A minibinder against a Candidatus Kryptonia nucleotidyltransferase domain-containing protein

The binder covers a helix and the neighboring loops and strand of a nucleotidyltransferase domain-containing protein from Candidatus Kryptonia. The helix displays aliphatic and aromatic side chains among charged ones, and several acidic residues lie beside it.

Target sequence: MRRIISSGSVKGFLIDREMVMEKLKDVSEMALNIFPEILEIRVFGSFAKGEETGLSDIDILILISSSDEKNPVERLKKYFYFFSENVDIAVDVIVVDLSEINNFKDIISSSVLITKRN

The starting minibinder has 63 residues: PTAREFVEFALAKTATYTDAQRIQVMGIAYRKWPEVMAAGRHGATNDELWEMIRADVERVGAQ

Co-folded model of the target and the binder:
Amino acid sequence: MRRIISSGSVKGFLIDREMVMEKLKDVSEMALNIFPEILEIRVFGSFAKGEETGLSDIDILILISSSDEKNPVERLKKYFYFFSENVDIAVDVIVVDLSEINNFKDIISSSVLITKRN
Amino acid sequence: PTAREFVEFALAKTATYTDAQRIQVMGIAYRKWPEVMAAGRHGATNDELWEMIRADVERVGAQ
């Protein structure tokens, strides 16, 4: 069920975004502890631009150091399931390793960093 | 099947799709699962669940 806060459109919208981003931060930090190959987790697309609606999917970019899995779909699955099961909003995930960064420069440059490995 | 098992079934049905299309298929299949459980269809087969999403999946493949 979609909830609409009646305290005022601007305040209600900001609260919804803040709740989503706080949850995403918590889940992303859990991901760093579970998946040692993850270097950074970023949001892009409508949420990065502040253009999201209550029905928008969250676009997540996961930067990894490397992977033995050559198939992009198989490489993505574990992160897709992890985020899908832990974030209450629908997610779309892309996985980028260090060798692929140049292919994703535009997405990365417009993305918002959620967390990174120290 | 479980949600994960149904997603794997949908991926097997779309082995000829591009990687980008198959990632979209994963999302479609995963999002259908809460609707299935809410309708009391927990005994549905993979084939029955496939028919519920086939039009959306074919639309992805036509891109």

All structures and binding effects here are computed, and none has been measured.

On binder helix 1, R4, V7 and E8 gather around target Y81, with salt bridges from R4 to target E85 and from E8 to target K77, while L11 meets target V73. On helix 2, D19, I23, M26 and Y30 follow the target helix from P72 to S84, and R31 pairs with target D57. Each mutant is built from and compared with the reference, the best design so far.

The first mutant combines R4I and Y30M, and predicted affinity decreases sharply. Isoleucine cannot keep the salt bridge to target E85, and methionine replaces a ring that lies against target F80 and S84. No reliable pose emerges, and the two effects cannot be separated.

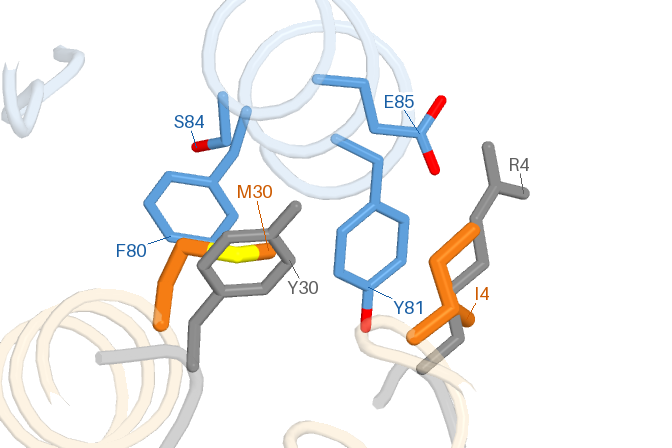
R4I and Y30M near target F80, Y81, S84 and E85, with old side chains in gray, new ones in orange and target residues in blue. Each close-up shows one of several predicted models, with close polar atoms joined by dashes; some don't hold up in repeat predictions, and the text doesn't count them.

V7W with D19Y is strongly disfavored by the calculation. In the reference, V7 rests on target Y81 and D19 on target P72 and V73. Large aromatic rings may crowd these sites, but the mutant's placement is too uncertain to tell.

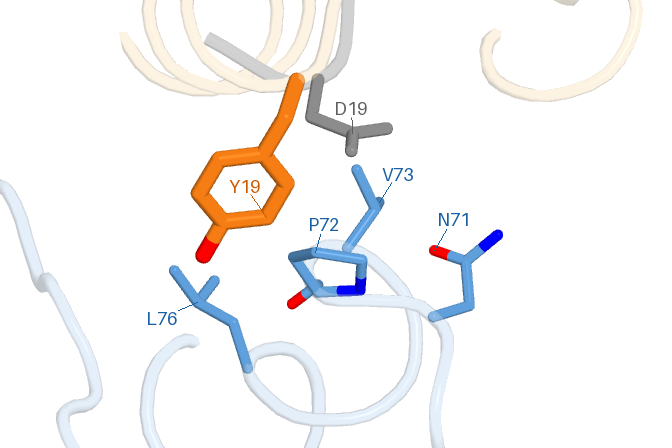
D19Y laid onto the reference pose, near target P72, V73 and L76.

M26I with Y30Q is predicted to impair binding. M26 spans target L76, K77 and F80, whereas the shorter, branched isoleucine reaches only F80. The binder shifts, and Q30 touches target F80, V91 and D92 and hydrogen-bonds to the V91 backbone. Helix 1 gains some packing, perhaps too little to offset the loss at position 26.

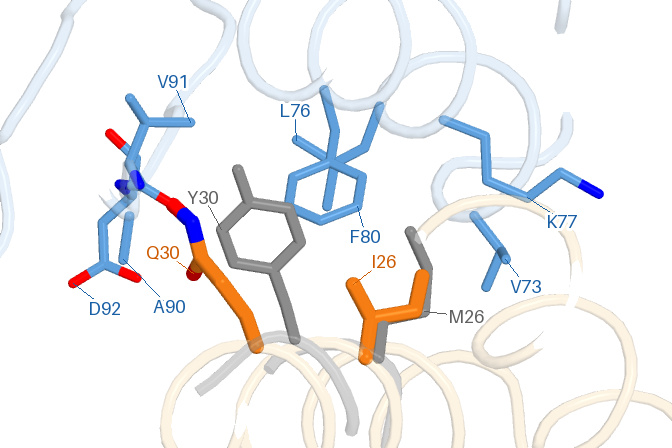
M26I and Y30Q near target L76, K77, F80 and V91, with the old binder laid onto the new pose.

With Y30Q and A44L, predicted affinity increases greatly. Glutamine keeps the tyrosine's contacts with target F80 and S84, adds A90, and hydrogen-bonds to the V91 backbone. Binder E8 also settles against target Y81. An amide plausibly suits this junction of helix and strand, while L44 sits in a loop without lasting target contact, although neither change is tested alone. Both enter the reference.

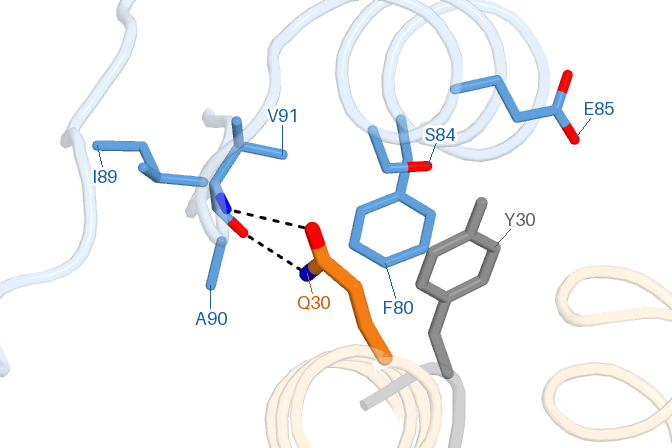
Y30Q among target F80, S84, A90 and V91.

T18S and Q24R leave predicted affinity essentially unchanged. Neither loop position 18 nor helix 2 position 24 engages the target steadily, before or after, and the changes are not kept.

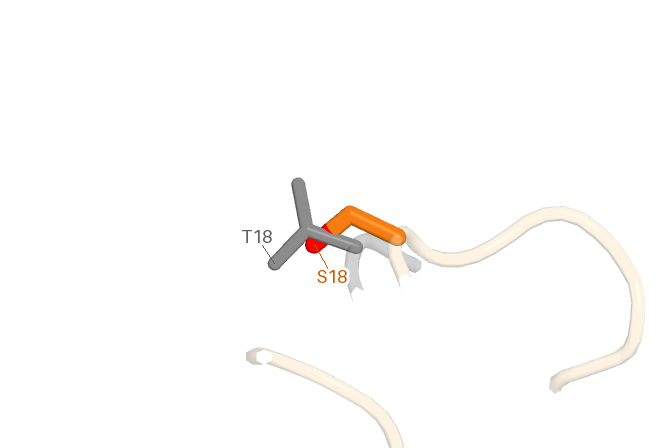
T18S, with no target residue near enough to draw.

When L11V is paired with R31K, the modelled interface deteriorates markedly. The shorter valine only grazes target V73, which binder R22 now contacts. Lysine keeps the salt bridge to target D57 and touches A90, but binder Q30 loses its hold on target A90 and V91. Either the thinner packing or the disturbance at Q30 could be responsible.

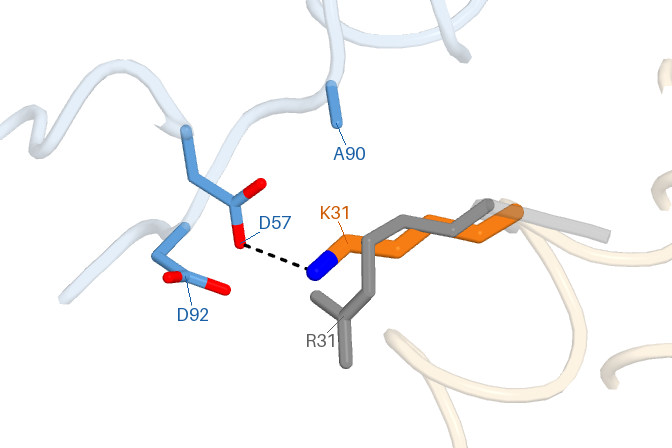
R31K beside target D57, A90 and D92.

R4I with G27I is predicted to destabilize the complex severely. The charge that pairs with target E85 is again removed, and a branched side chain replaces a helix 2 glycine that has no steady target contact. Without a dependable pose, the part played by I27 is unknown.

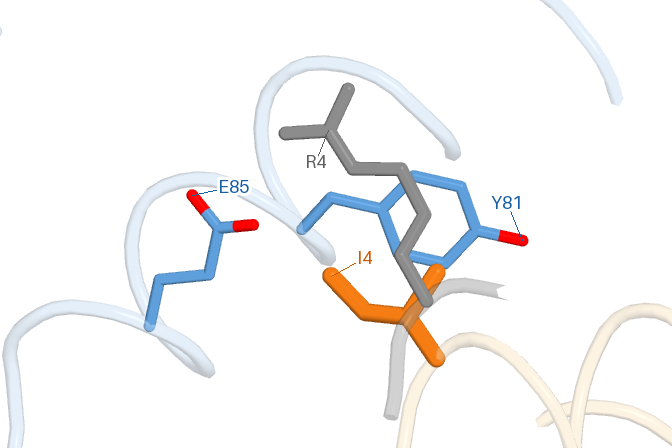
R4I next to target Y81 and E85.

E8Q and Q30I together bring a large decrease in predicted affinity. Glutamine lacks the charge for a salt bridge to target K77, and an isoleucine side chain cannot hydrogen-bond to the target V91 backbone. These are chemical inferences, since the calculation cannot place this mutant with confidence.

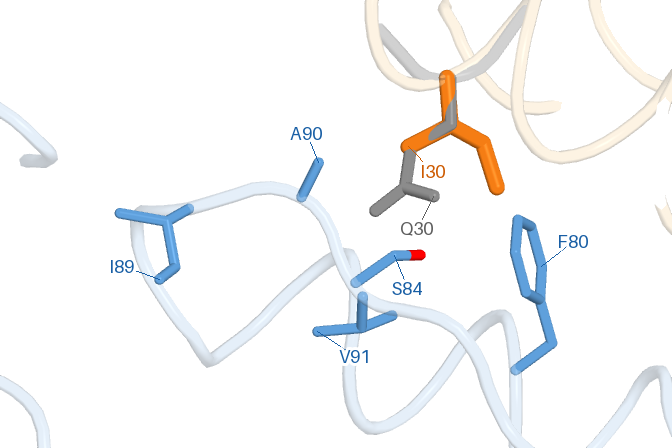
Q30I overlaid on the reference pose, near target F80, S84, A90 and V91.

The mutant carrying R4E and A55P is heavily disfavored, and its binding mode is unresolved. Glutamate would put a negative charge near target E85, the arginine's former partner. Position 55 makes no steady target contact, but proline there may disrupt binder helix 3.

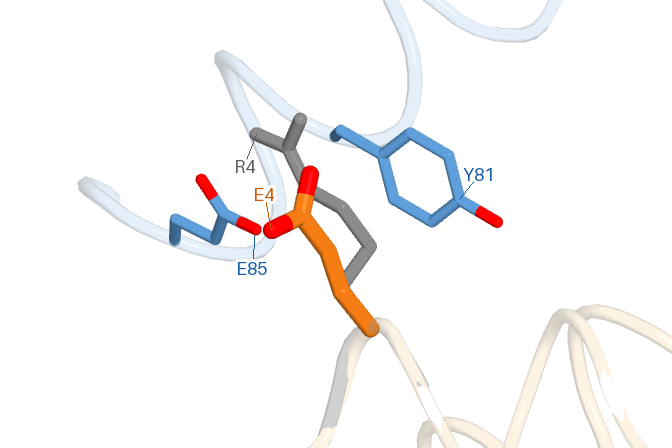
R4E superimposed on the reference pose, beside target Y81 and E85.

D19P with I23L is predicted to impair binding substantially. Proline retains target P72 but loses V73, while leucine keeps target L76 and picks up V73. Farther along helix 2, Q30 loses its hydrogen bond to the target backbone. The helix may sit differently, though these modest differences hardly explain so large an effect.

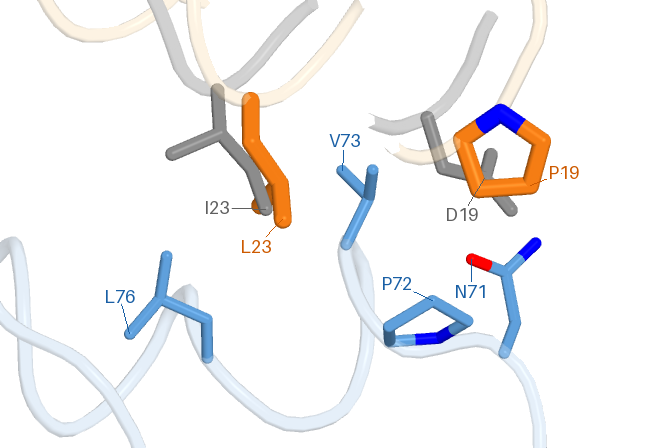
D19P and I23L against target P72, V73 and L76.

For V7A with L11H, predicted affinity decreases steeply. In the reference, V7 covers target F80 and Y81, and L11 covers target V73. Shrinking one and making the other polar probably weakens this hydrophobic packing, but there is no trustworthy pose to inspect.

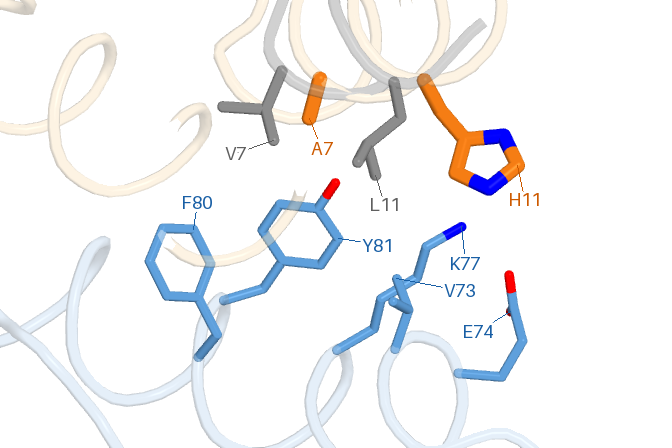
V7A and L11H laid onto the reference pose, near target V73, F80 and Y81.

The calculation is about indifferent to D19S with Q30M, so the reference stands. Serine keeps target P72 and releases V73. Methionine gives up target A90 and the V91 hydrogen bond, lying on F80, Y81 and S84. Its nonpolar packing may compensate for the lost bond.

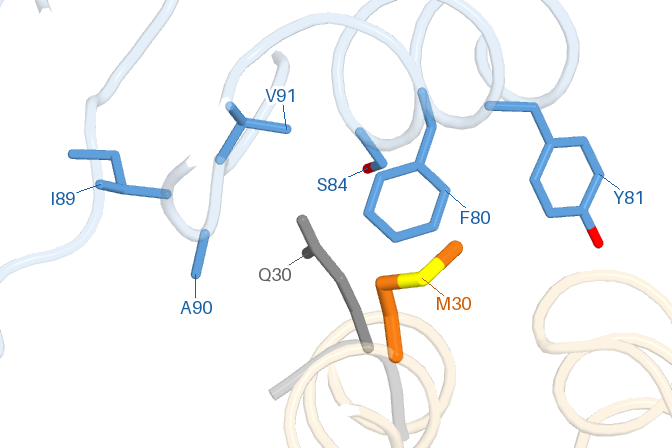
Q30M near target F80, Y81, S84 and V91.

E8R with R31P is predicted to destabilize the complex greatly, and no clear pose is found. The salt bridges to target K77 and D57 both lose their binder partners. Arginine may also repel K77, and proline may kink binder helix 2.

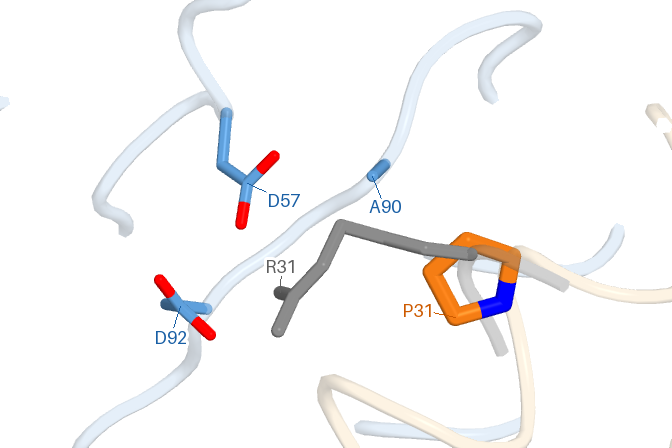
R31P overlaid on the reference pose, beside target D57, A90 and D92.

Q30M returns with G43D, and predicted affinity holds about level. Methionine again lies on target F80, Y81 and S84, binder E8 loses its packing on Y81, and loop residue D43 has no steady partner. Neither change is kept, but the hydrogen bond from position 30 again looks replaceable.

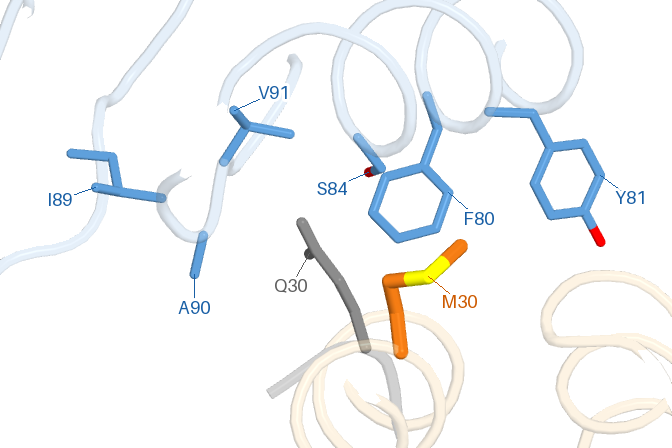
Q30M with target F80, Y81, S84 and A90.

With V7I and M26F, the modelled interface deteriorates badly. I7 still meets target F80 and Y81, and F26 adds target L76 to K77 and F80. However, the pose moves: binder Q30 leaves target S84 and A90 and bonds to D92, while I23 replaces D19 on target V73. The added bulk may push the helices out of their preferred fit despite the new contacts.

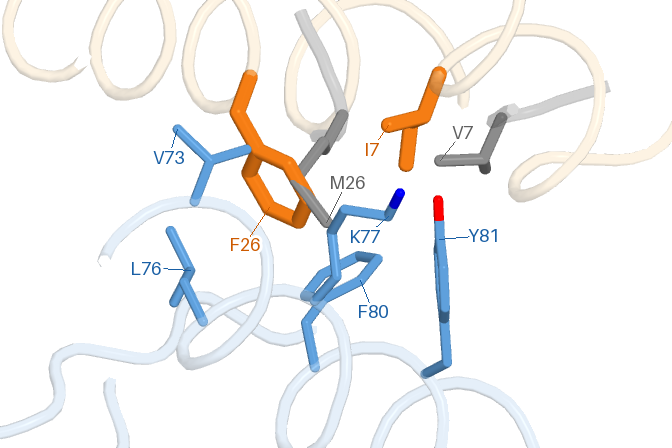
V7I and M26F around target L76, K77, F80 and Y81.

A3L with D19S is favored by the calculation, and both changes are carried forward. On helix 1, leucine reaches target S84, where alanine had no steady contact. Serine again keeps only target P72. Since D19S also appears in a neutral mutant, the extra reach of L3 is the likelier cause, though it is not isolated.

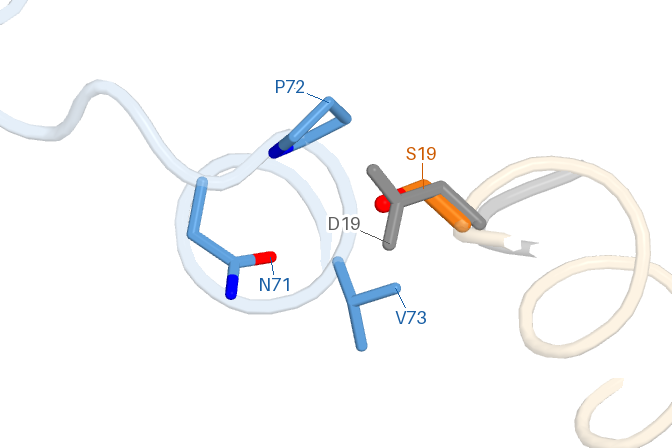
D19S beside target N71, P72 and V73.

Introducing R4F and E8W is predicted to impair binding severely. The original residues both touch target Y81 while pairing with E85 and K77 on either side. Aromatic rings might pack on a tyrosine but cannot supply those charges, and the mutant has no well-defined pose.

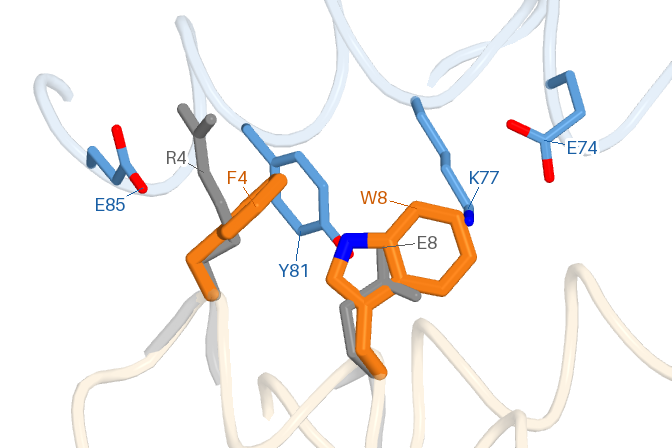
R4F and E8W laid onto the reference pose, near target K77, Y81 and E85.

G27N with P34K is predicted to improve binding, and both changes are kept. Neither helix 2 position previously held the target. Now N27 hydrogen-bonds to target D92, and K34 lies against target D88 while bonding to the backbone of S84, V87 and I89. Binder M26 loses target K77. Lysine's ammonium group suits a cluster of backbone carbonyls, and removing proline may steady the helix, but the contributions are not separated.

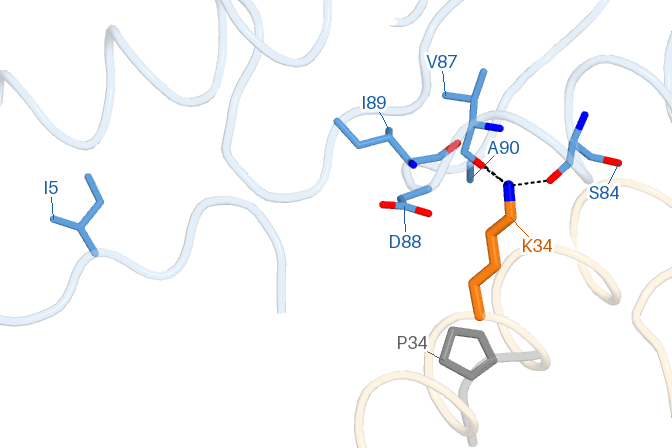
P34K near target S84, V87, D88 and I89.

This mutant is the best design overall. It carries A3L, D19S, G27N, Y30Q, P34K and A44L, and its predicted affinity is far above that of the start, with a confidently modelled interface.

Final sequence: PTLREFVEFALAKTATYTSAQRIQVMNIAQRKWKEVMAAGRHGLTNDELWEMIRADVERVGAQ

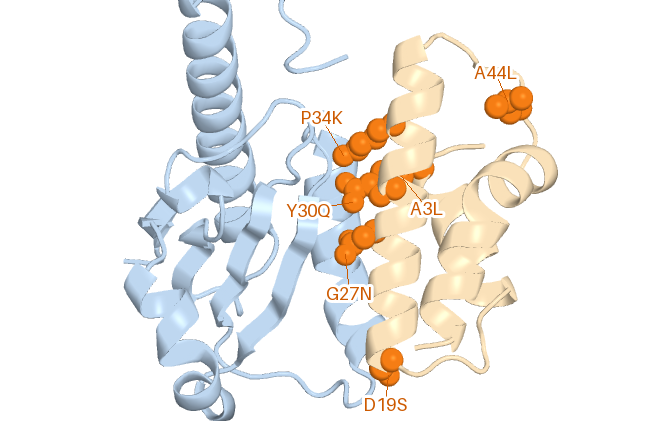
The final complex, with the target in pale blue, the binder in pale orange and side chains that differ from the start as orange spheres.

The predictions favor a binder that covers target V73, L76, F80 and Y81 with moderately sized hydrophobic side chains, here V7, L11, I23 and M26, with L3 extending the packing to target S84 and E85. Complementary charges border this patch: binder R4 for target E85, E8 for K77, and R31 for D57. Position 30 does best with flexible glutamine or methionine, and position 19 accepts aspartate or serine. Toward the target's loop and strand, the favored design offers hydrogen-bond donors, N27 to target D92 and K34 to the backbone.

The changes to avoid are inferred from paired edits, so each is tentative. The calculation disfavors mutants that remove or reverse the charges at binder positions 4 and 8, shrink the side chains at 7 or 11, add aromatic bulk at 7, 19 or 26, or put proline into a helix.